# Substitutions in a nanobody against a virulence factor domain-containing protein

Target sequence: MAKLKIVYWNDIPGQVVVRVGRRSTRIRLPARFMRAIERASYRLKKQGKDAFFDPWHDVDQPFDGDIREQAKVLVRTLEEHYSEEVLDKLIRASGKDETRSLDS

Starting nanobody sequence: EVQLVESGGGLVQPGRSLTLSCAASGFTISDYFMGWYRQAPGKQRELVAAIYGSFTDYADSVKGRFTISRDNAKNSIYLQMNSLRPEDTALYYCARGDFPGSDSFEVWGQGTQVTVSS

Predicted structure:
Amino acid sequence: MAKLKIVYWNDIPGQVVVRVGRRSTRIRLPARFMRAIERASYRLKKQGKDAFFDPWHDVDQPFDGDIREQAKVLVRTLEEHYSEEVLDKLIRASGKDETRSLDS
Amino acid sequence: EVQLVESGGGLVQPGRSLTLSCAASGFTISDYFMGWYRQAPGKQRELVAAIYGSFTDYADSVKGRFTISRDNAKNSIYLQMNSLRPEDTALYYCARGDFPGSDSFEVWGQGTQVTVSS
Repeated sequence: MAKLKIVYWNDIPGQVVVRVGRRSTRIRLPARFMRAIERASYRLKKQGKDAFFDPWHDVDQPFDGDIREQAKVLVRTLEEHYSEEVLDKLIRASGKDETRSLDS
Repeated sequence: EVQLVESGGGLVQPGRSLTLSCAASGFTISDYFMGWYRQAPGKQRELVAAIYGSFTDYADSVKGRFTISRDNAKNSIYLQMNSLRPEDTALYYCARGDFPGSDSFEVWGQGTQVTVSS
């Protein structure tokens, strides 16, 4: 069984994971994503909310055909959507996308 | 072959310290979430500490007493356990995961026993 997943910290993507059978491969996103997670996490810590590990969750992604090629497409899509400006807004909101909060 | 091998367990008196080690082979630990879990007889396995990059997390019962650390050159993680109490008695496991969360830790060591007794 094959699975394609995005692993999020709140609403910030951190990783793309390809699982085929019992094998998992992590595909790194550009470093700005993990830096954004770290900055958002630091803001929570300054508020007394030491919960870096709590906000992580995964979301299954549909795919057709070659999962590894679809994973590459997904990475590029995430890179294009999450500009420096988008990540900046997420950091200021401690990793939460205020435009989609409460609707999913 | 992917392996995790724990060491450093033993019998110690309350208030003393131990350092546990976990040597990883077959993968690079800096690419993964790494953690220490423990299981006392008759209890569920519980997370003790986790590390990813510069971030760490701890179970409430060990905060301030236990410290997780990582040495990338030795491909190993450690658990420094200070001010040990009898309730810390358990089999301690090293684990690897793709992301944080109990369901994501899929590679486990065999465990090293820590016994805290007078």

The target is a virulence factor domain-containing protein from unclassified Gammaproteobacteria. Its site comprises an aromatic cluster (Phe52, Phe53, Trp56), a helix face (Met34, Glu38, Ser41, Tyr42) and an arginine-rich region of strands and loops (including Gln15, Val17, Arg19, Ser24, Arg26 and Arg28). Both chains are numbered sequentially, without an antibody scheme.

All structures and binding outcomes are computational estimates, and none has been measured. Each step modifies the baseline, meaning the best binder so far, and is compared with it. Substitutions carry forward only where stated.

## Step 1: Thr56Tyr and Glu106Gln

Binder Thr56 (CDR2) grazes target Phe53, and Glu106 (CDR3) forms a salt bridge with target Arg19. The binder bearing both substitutions is predicted to bind about as well as the baseline. In a shifted pose, Tyr56 brushes target Phe52 and Gln106 brushes target Arg19 and Arg22. New packing elsewhere may offset the lost salt bridge.

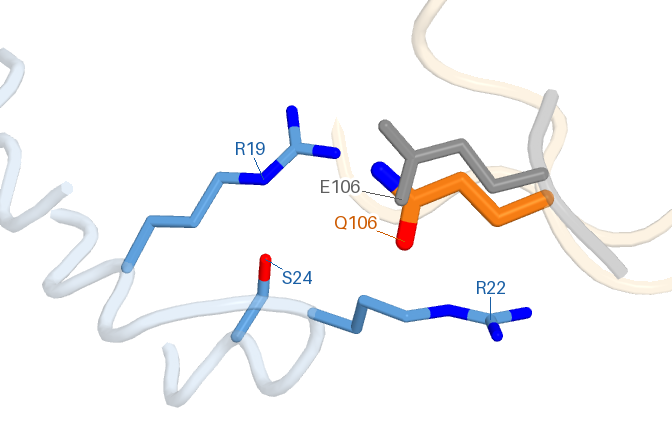
Glu106Gln near target Arg19, Arg22 and Ser24, with the old side chain gray, the new one orange and target residues blue. In every panel, a dashed line is a polar contact in that particular model; the text goes by what most predictions agree on, which may be fewer bonds.

## Step 2: Phe33Tyr and Asp98Ser

Binder Phe33 (CDR1) lies against target Phe53 and Trp56. Asp98 (CDR3) hydrogen-bonds to target Ser24 and, through its backbone, target Gln15. Taken together, the substitutions hurt predicted binding. No reliable pose emerges, so contacts cannot explain the loss.

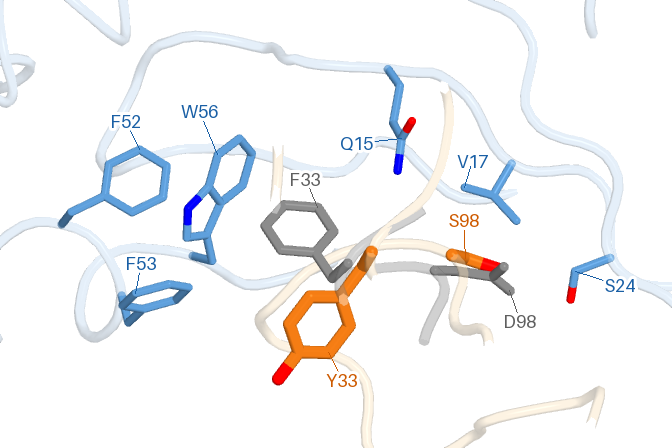
Phe33Tyr and Asp98Ser with target Gln15, Ser24, Phe53 and Trp56.

## Step 3: Asp31Arg and Phe33Tyr

Binder Asp31 (CDR1) forms salt bridges with target Arg26 and Arg28, while binder Phe33 meets the aromatic cluster. In this binder, the pair greatly reduces predicted binding. The pose is uncertain; repulsion between Arg31 and the target arginines is plausible, but Tyr33 may also contribute.

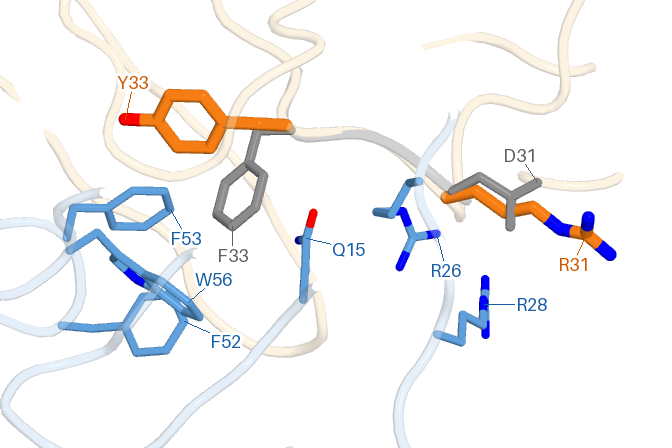
Asp31Arg and Phe33Tyr laid onto the baseline pose, with target Arg26, Arg28, Phe53 and Trp56.

## Step 4: Pro100Ile

Binder Pro100 (CDR3) rests on target Phe53 and Trp56. The computed consequence of isoleucine here is that binding holds. The pose shifts, Ile100 keeps the Phe53 contact, and binder Asp98 gains a salt bridge to target Arg26. Another nonpolar side chain apparently suffices.

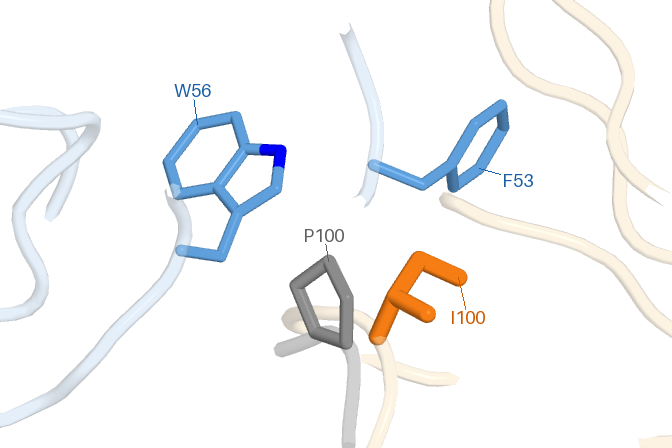
Pro100Ile with target Phe53 and Trp56.

## Step 5: Asp31Ala

Besides its salt bridges, binder Asp31 makes a backbone hydrogen bond to target Arg26. The alanine variant is expected to bind about as well as the baseline. Ala31 only grazes target Arg28, suggesting that the charge pairs add little, as is common on solvent-exposed surfaces.

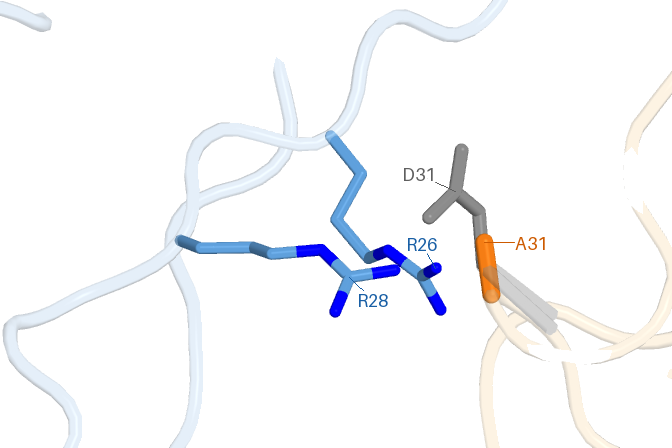
Asp31Ala with target Arg26 and Arg28.

## Step 6: Phe55Lys and Asp98Ser

Binder Phe55 (CDR2) sits against target Glu38, Ser41 and Phe52, and binder Asp98 bonds to target Gln15 and Ser24. Considered jointly, the substitutions impair modelled binding. The binder cannot be placed reliably, and neither change can be singled out.

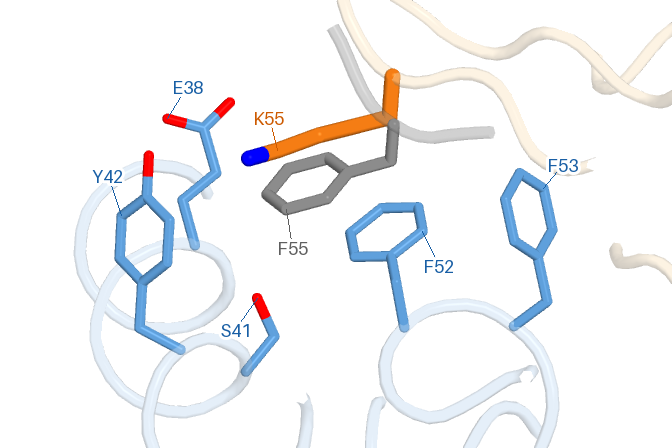
Phe55Lys with target Glu38, Ser41, Tyr42 and Phe52.

## Step 7: Phe55Lys and Pro100Ile

Binder Phe55 spans the target helix and Phe52, while binder Pro100 meets target Phe53 and Trp56. This combination reduces predicted binding and leaves the pose unresolved. Because Pro100Ile alone is tolerated, the likelier cause is a charged lysine replacing a packed ring.

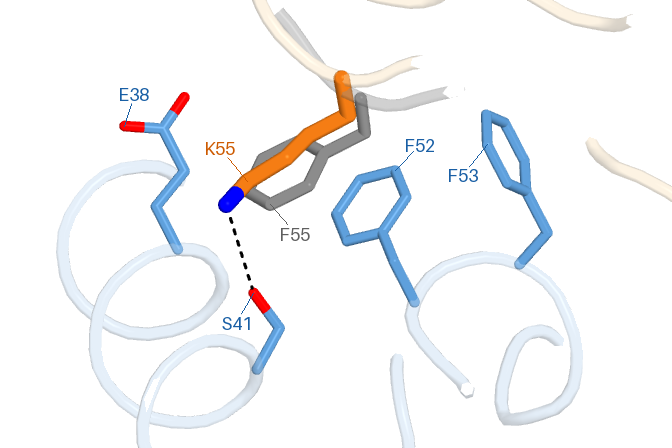
Phe55Lys with target Glu38, Ser41, Phe52 and Phe53.

## Step 8: Asp31Asn and Phe55Val

Binder Asp31 pairs with target Arg26 and Arg28, and binder Phe55 leans on the helix. The modelled result is that binding worsens, with no dependable pose. Since position 31 tolerates alanine, suspicion falls on the short valine.

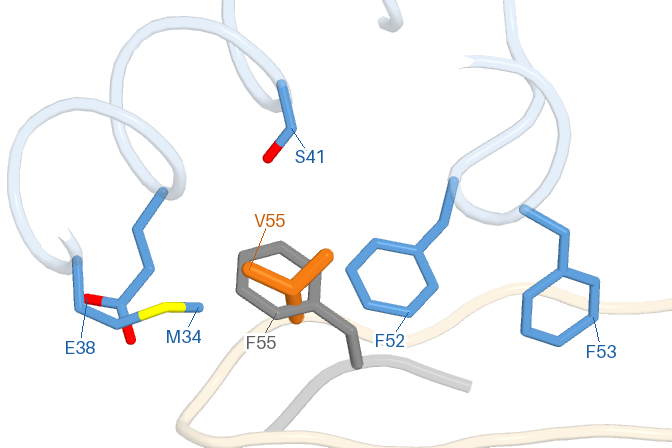
Phe55Val with target Met34, Glu38, Ser41 and Phe52.

## Step 9: Gly53Lys and Phe55Met

Binder Gly53 (CDR2) has no stable target contact, whereas Phe55 touches target Glu38, Ser41 and Phe52. The binder carrying both substitutions roughly matches the baseline in predicted binding. In a shifted pose, Met55 lies against target Ile37, Ser41, Phe52 and Trp56, and Lys53 approaches the like-charged target Arg26. Long, flexible and nonpolar, methionine may stand in for the ring.

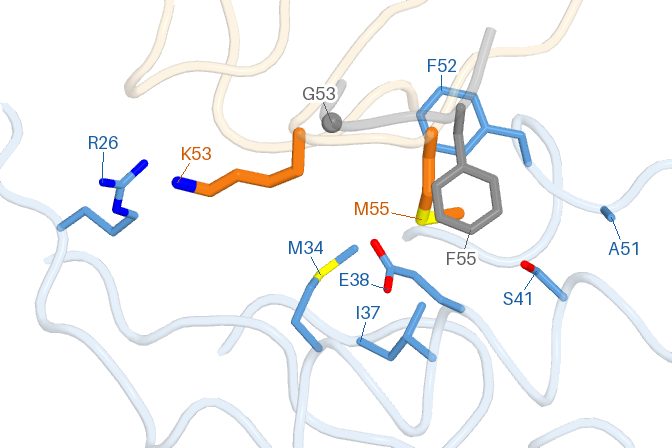
Gly53Lys and Phe55Met with target Arg26, Ile37, Ser41 and Phe52.

## Step 10: Asp98Arg

Binder Asp98 hydrogen-bonds to target Gln15 and Ser24 on the strands. As for arginine here, it severely hurts computed binding. No trustworthy pose results, but a bulky cation probably fits poorly near target Arg19 and Arg26.

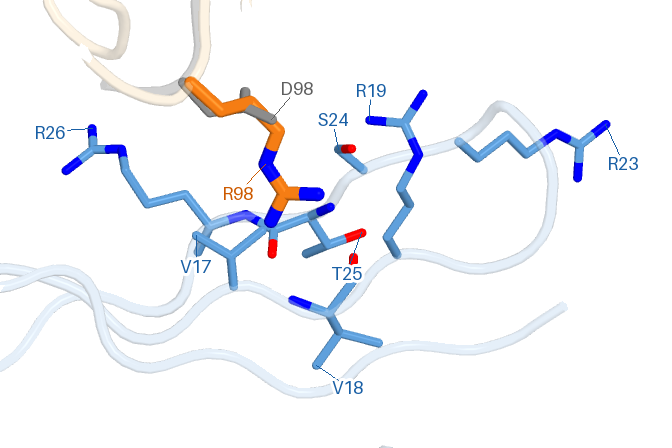
Asp98Arg laid onto the baseline pose, with target Val17, Arg19, Ser24 and Arg26.

## Step 11: Asp31Ser and Glu106Asp

Binder Asp31 pairs with target Arg26 and Arg28, and binder Glu106 with target Arg19. In this binder, the substitutions leave predicted binding essentially unaltered. Ser31 makes a backbone hydrogen bond to target Arg28, and the shorter Asp106 has no lasting contact. The salt bridges again appear dispensable.

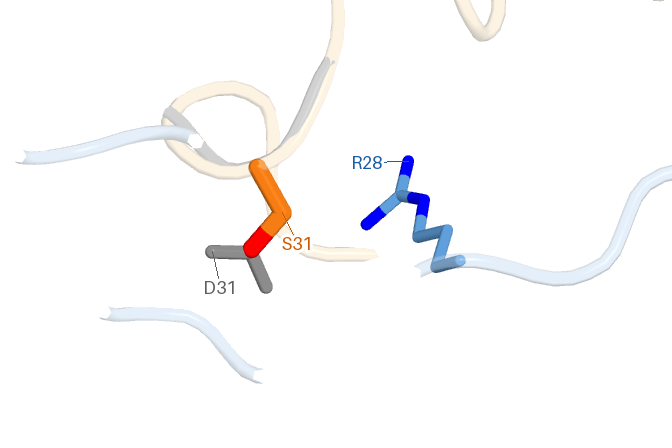
Asp31Ser with target Arg28, the old binder laid onto the new pose.

## Step 12: Phe55Thr

The ring of binder Phe55 contacts target Glu38, Ser41 and Phe52. The predicted consequence of threonine is weaker binding. The pose is uncertain, but a small, polar side chain presumably cannot cover the same surface.

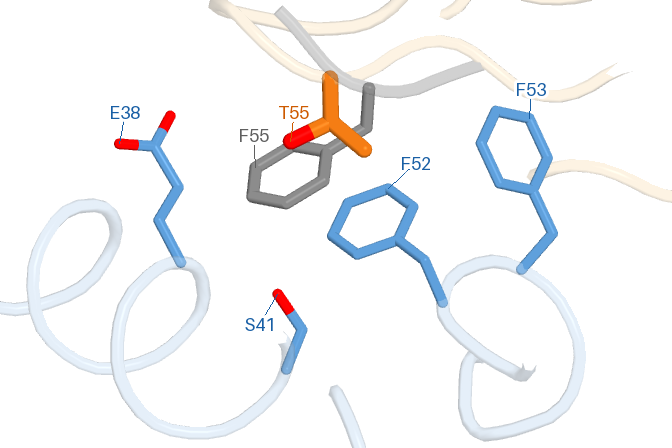
Phe55Thr with target Glu38, Ser41, Phe52 and Phe53.

## Step 13: Thr56Ser

Binder Thr56 makes only glancing contact with target Phe53. The serine variant is modelled to bind about as well as the baseline. Ser56 has no persistent contact, while binder Phe99 gains packing against target Trp56. Binder position 56 seems peripheral.

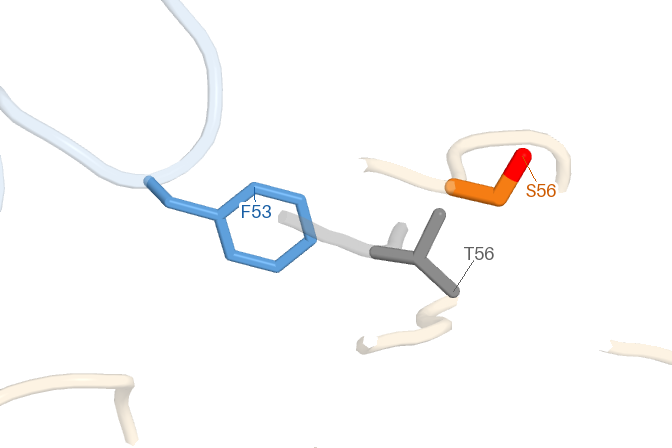
Thr56Ser with target Phe53.

## Step 14: Phe55Val and Asp57Glu

Binder Phe55 meets the helix, and Asp57 (CDR2) rests on target Phe53 near the like-charged target Asp54. Taken together, the substitutions hurt predicted binding. No pose is well defined; the result echoes step 8 without isolating valine.

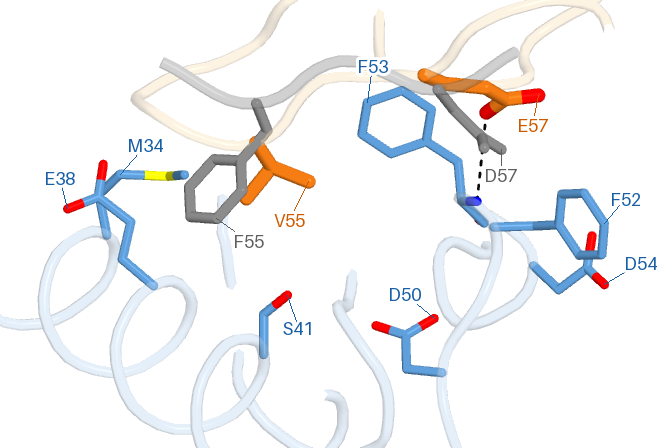
Phe55Val and Asp57Glu with target Glu38, Phe52, Phe53 and Asp54.

## Step 15: Asp98Leu

Binder Asp98 bonds to target Ser24 through its side chain and to target Gln15 through its backbone. In this binder, leucine greatly boosts predicted binding, and the variant becomes the baseline. Leu98 keeps the backbone bond and lies against target Ser24 and Arg26. Binder Tyr32 also gains contact with target Arg26, binder Phe55 with target Phe53, and binder Glu106 with the backbone of target Ser24. Despite its charge, this region may favor nonpolar packing, since arginine has a long aliphatic stem.

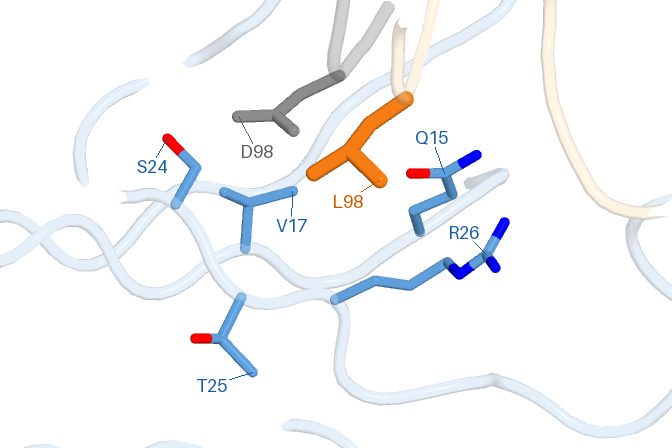
Asp98Leu with target Gln15, Val17, Ser24 and Arg26.

## Step 16: Pro100Asn

In the Leu98 baseline, binder Pro100 still rests on target Phe53 and Trp56. The computed effect of asparagine is that binding worsens sharply. Asn100 retains both contacts and hydrogen-bonds to the Phe53 backbone, but the pose shifts and binder Leu98 and Glu106 lose contacts with target Ser24. A polar amide may suit this aromatic surface less well than proline or isoleucine.

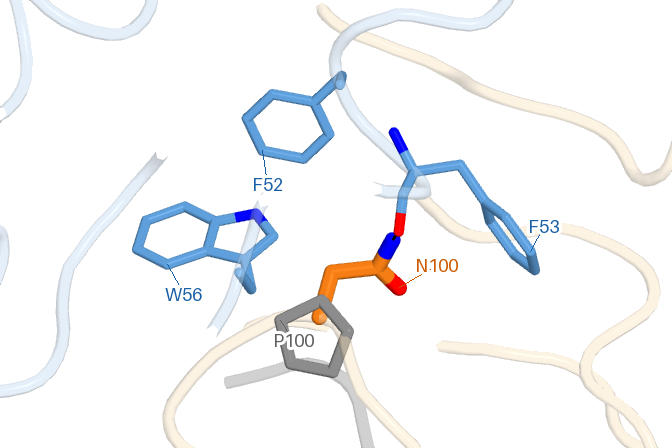
Pro100Asn with target Phe52, Phe53 and Trp56.

## Step 17: Phe55Val

Binder Phe55 now touches target Glu38, Ser41, Phe52 and Phe53. The binder bearing valine is predicted to bind far worse than the baseline. Val55 reaches only target Glu38 and Phe52, and binder Tyr52 parts from target Phe52. Valine is probably too short to bridge the helix and the aromatic cluster fully.

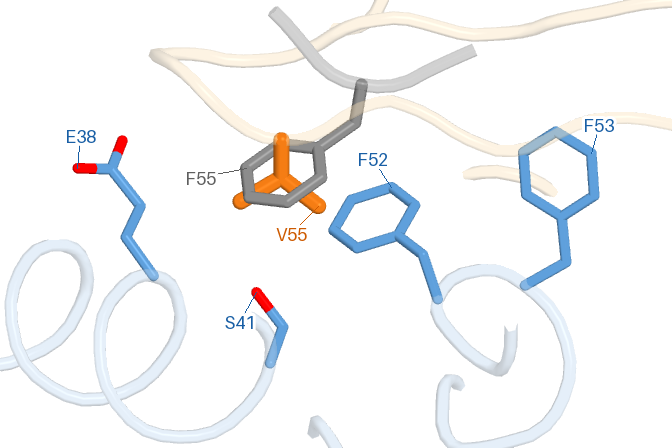
Phe55Val with target Glu38, Ser41, Phe52 and Phe53.

## Step 18: Phe55Ile

Binder Phe55 starts from the same helix and aromatic contacts. Turning to isoleucine, it greatly hurts modelled binding. The pose shifts, and Ile55 keeps only target Glu38 and Phe52; a new salt bridge between binder Lys63 and target Asp50 does not compensate. Hydrophobicity alone seems insufficient, as β-branched residues lack the reach of phenylalanine or methionine.

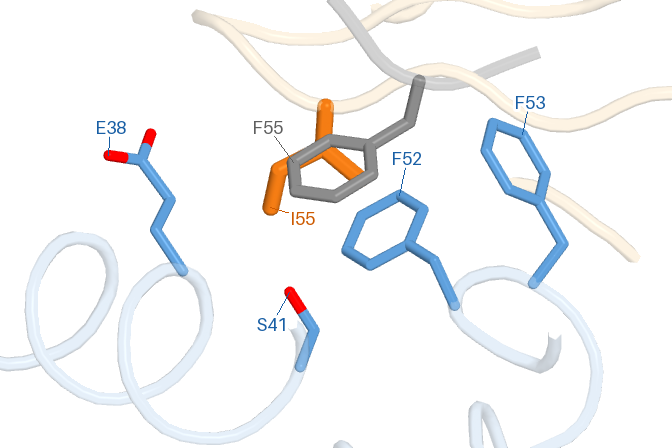
Phe55Ile with target Glu38, Ser41, Phe52 and Phe53.

## Step 19: Phe99Tyr and Gly101Arg

In CDR3, Phe99 lies against target Val7 and Asp58, while Gly101 has no consistent contact. In this binder, the pair improves predicted binding, and both are carried forward. Tyr99 preserves the packing and adds a hydrogen bond to target Asp58, while Arg101 skims target Trp56 and His57. The new hydroxyl is a plausible contributor, but neither substitution is tested alone.

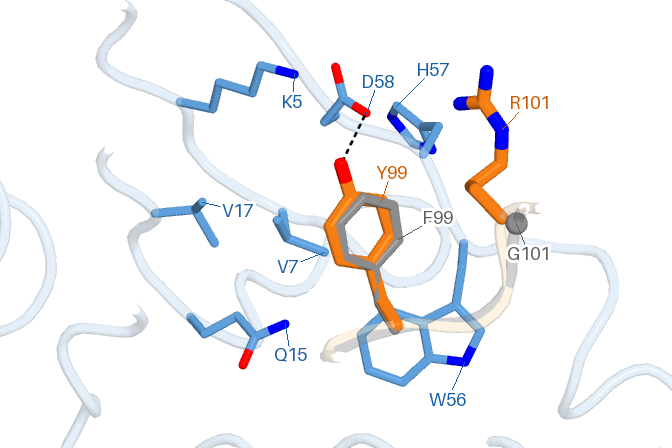
Phe99Tyr and Gly101Arg with target Val7, Trp56, His57 and Asp58.

## Final design: Asp98Leu, Phe99Tyr and Gly101Arg

Best design overall: EVQLVESGGGLVQPGRSLTLSCAASGFTISDYFMGWYRQAPGKQRELVAAIYGSFTDYADSVKGRFTISRDNAKNSIYLQMNSLRPEDTALYYCARGLYPRSDSFEVWGQGTQVTVSS

This design is predicted to bind far better than the starting nanobody, with a confidently modelled interface. Binder Leu98 also contacts target Val17, and binder Ser54 and Phe55 engage target Tyr42.

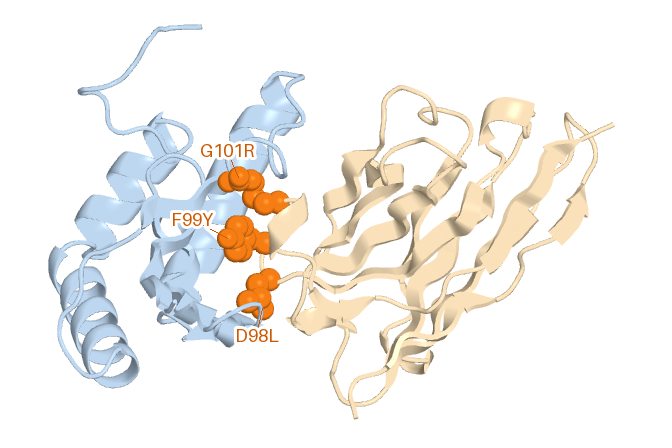
The final complex, with the target pale blue, the binder pale orange and the Asp98Leu, Phe99Tyr and Gly101Arg side chains as orange spheres.

## What the target wants from a binder

The predictions favor well-fitted nonpolar packing over charge pairing. At binder position 98, leucine against the target strands is much preferred to aspartate. Position 55 favors a long hydrophobic side chain linking the helix and aromatic cluster: phenylalanine, or possibly methionine, which is tested only alongside Gly53Lys. Position 100 favors proline, with isoleucine tolerated in the starting design. Tyr99 and Arg101 are favored as a pair.

Binder Phe33, Ala50, Tyr52 and Asp57 also cover the aromatic cluster, although their individual importance is not isolated. Binder positions 31, 56 and 106 accept several substitutions with little predicted effect.

The predictions disfavor arginine at 98, asparagine at 100, and β-branched residues or, probably, lysine at 55. Asp31Arg, Phe33Tyr, Asp57Glu and Asp98Ser appear only in unfavorable pairs and warrant caution.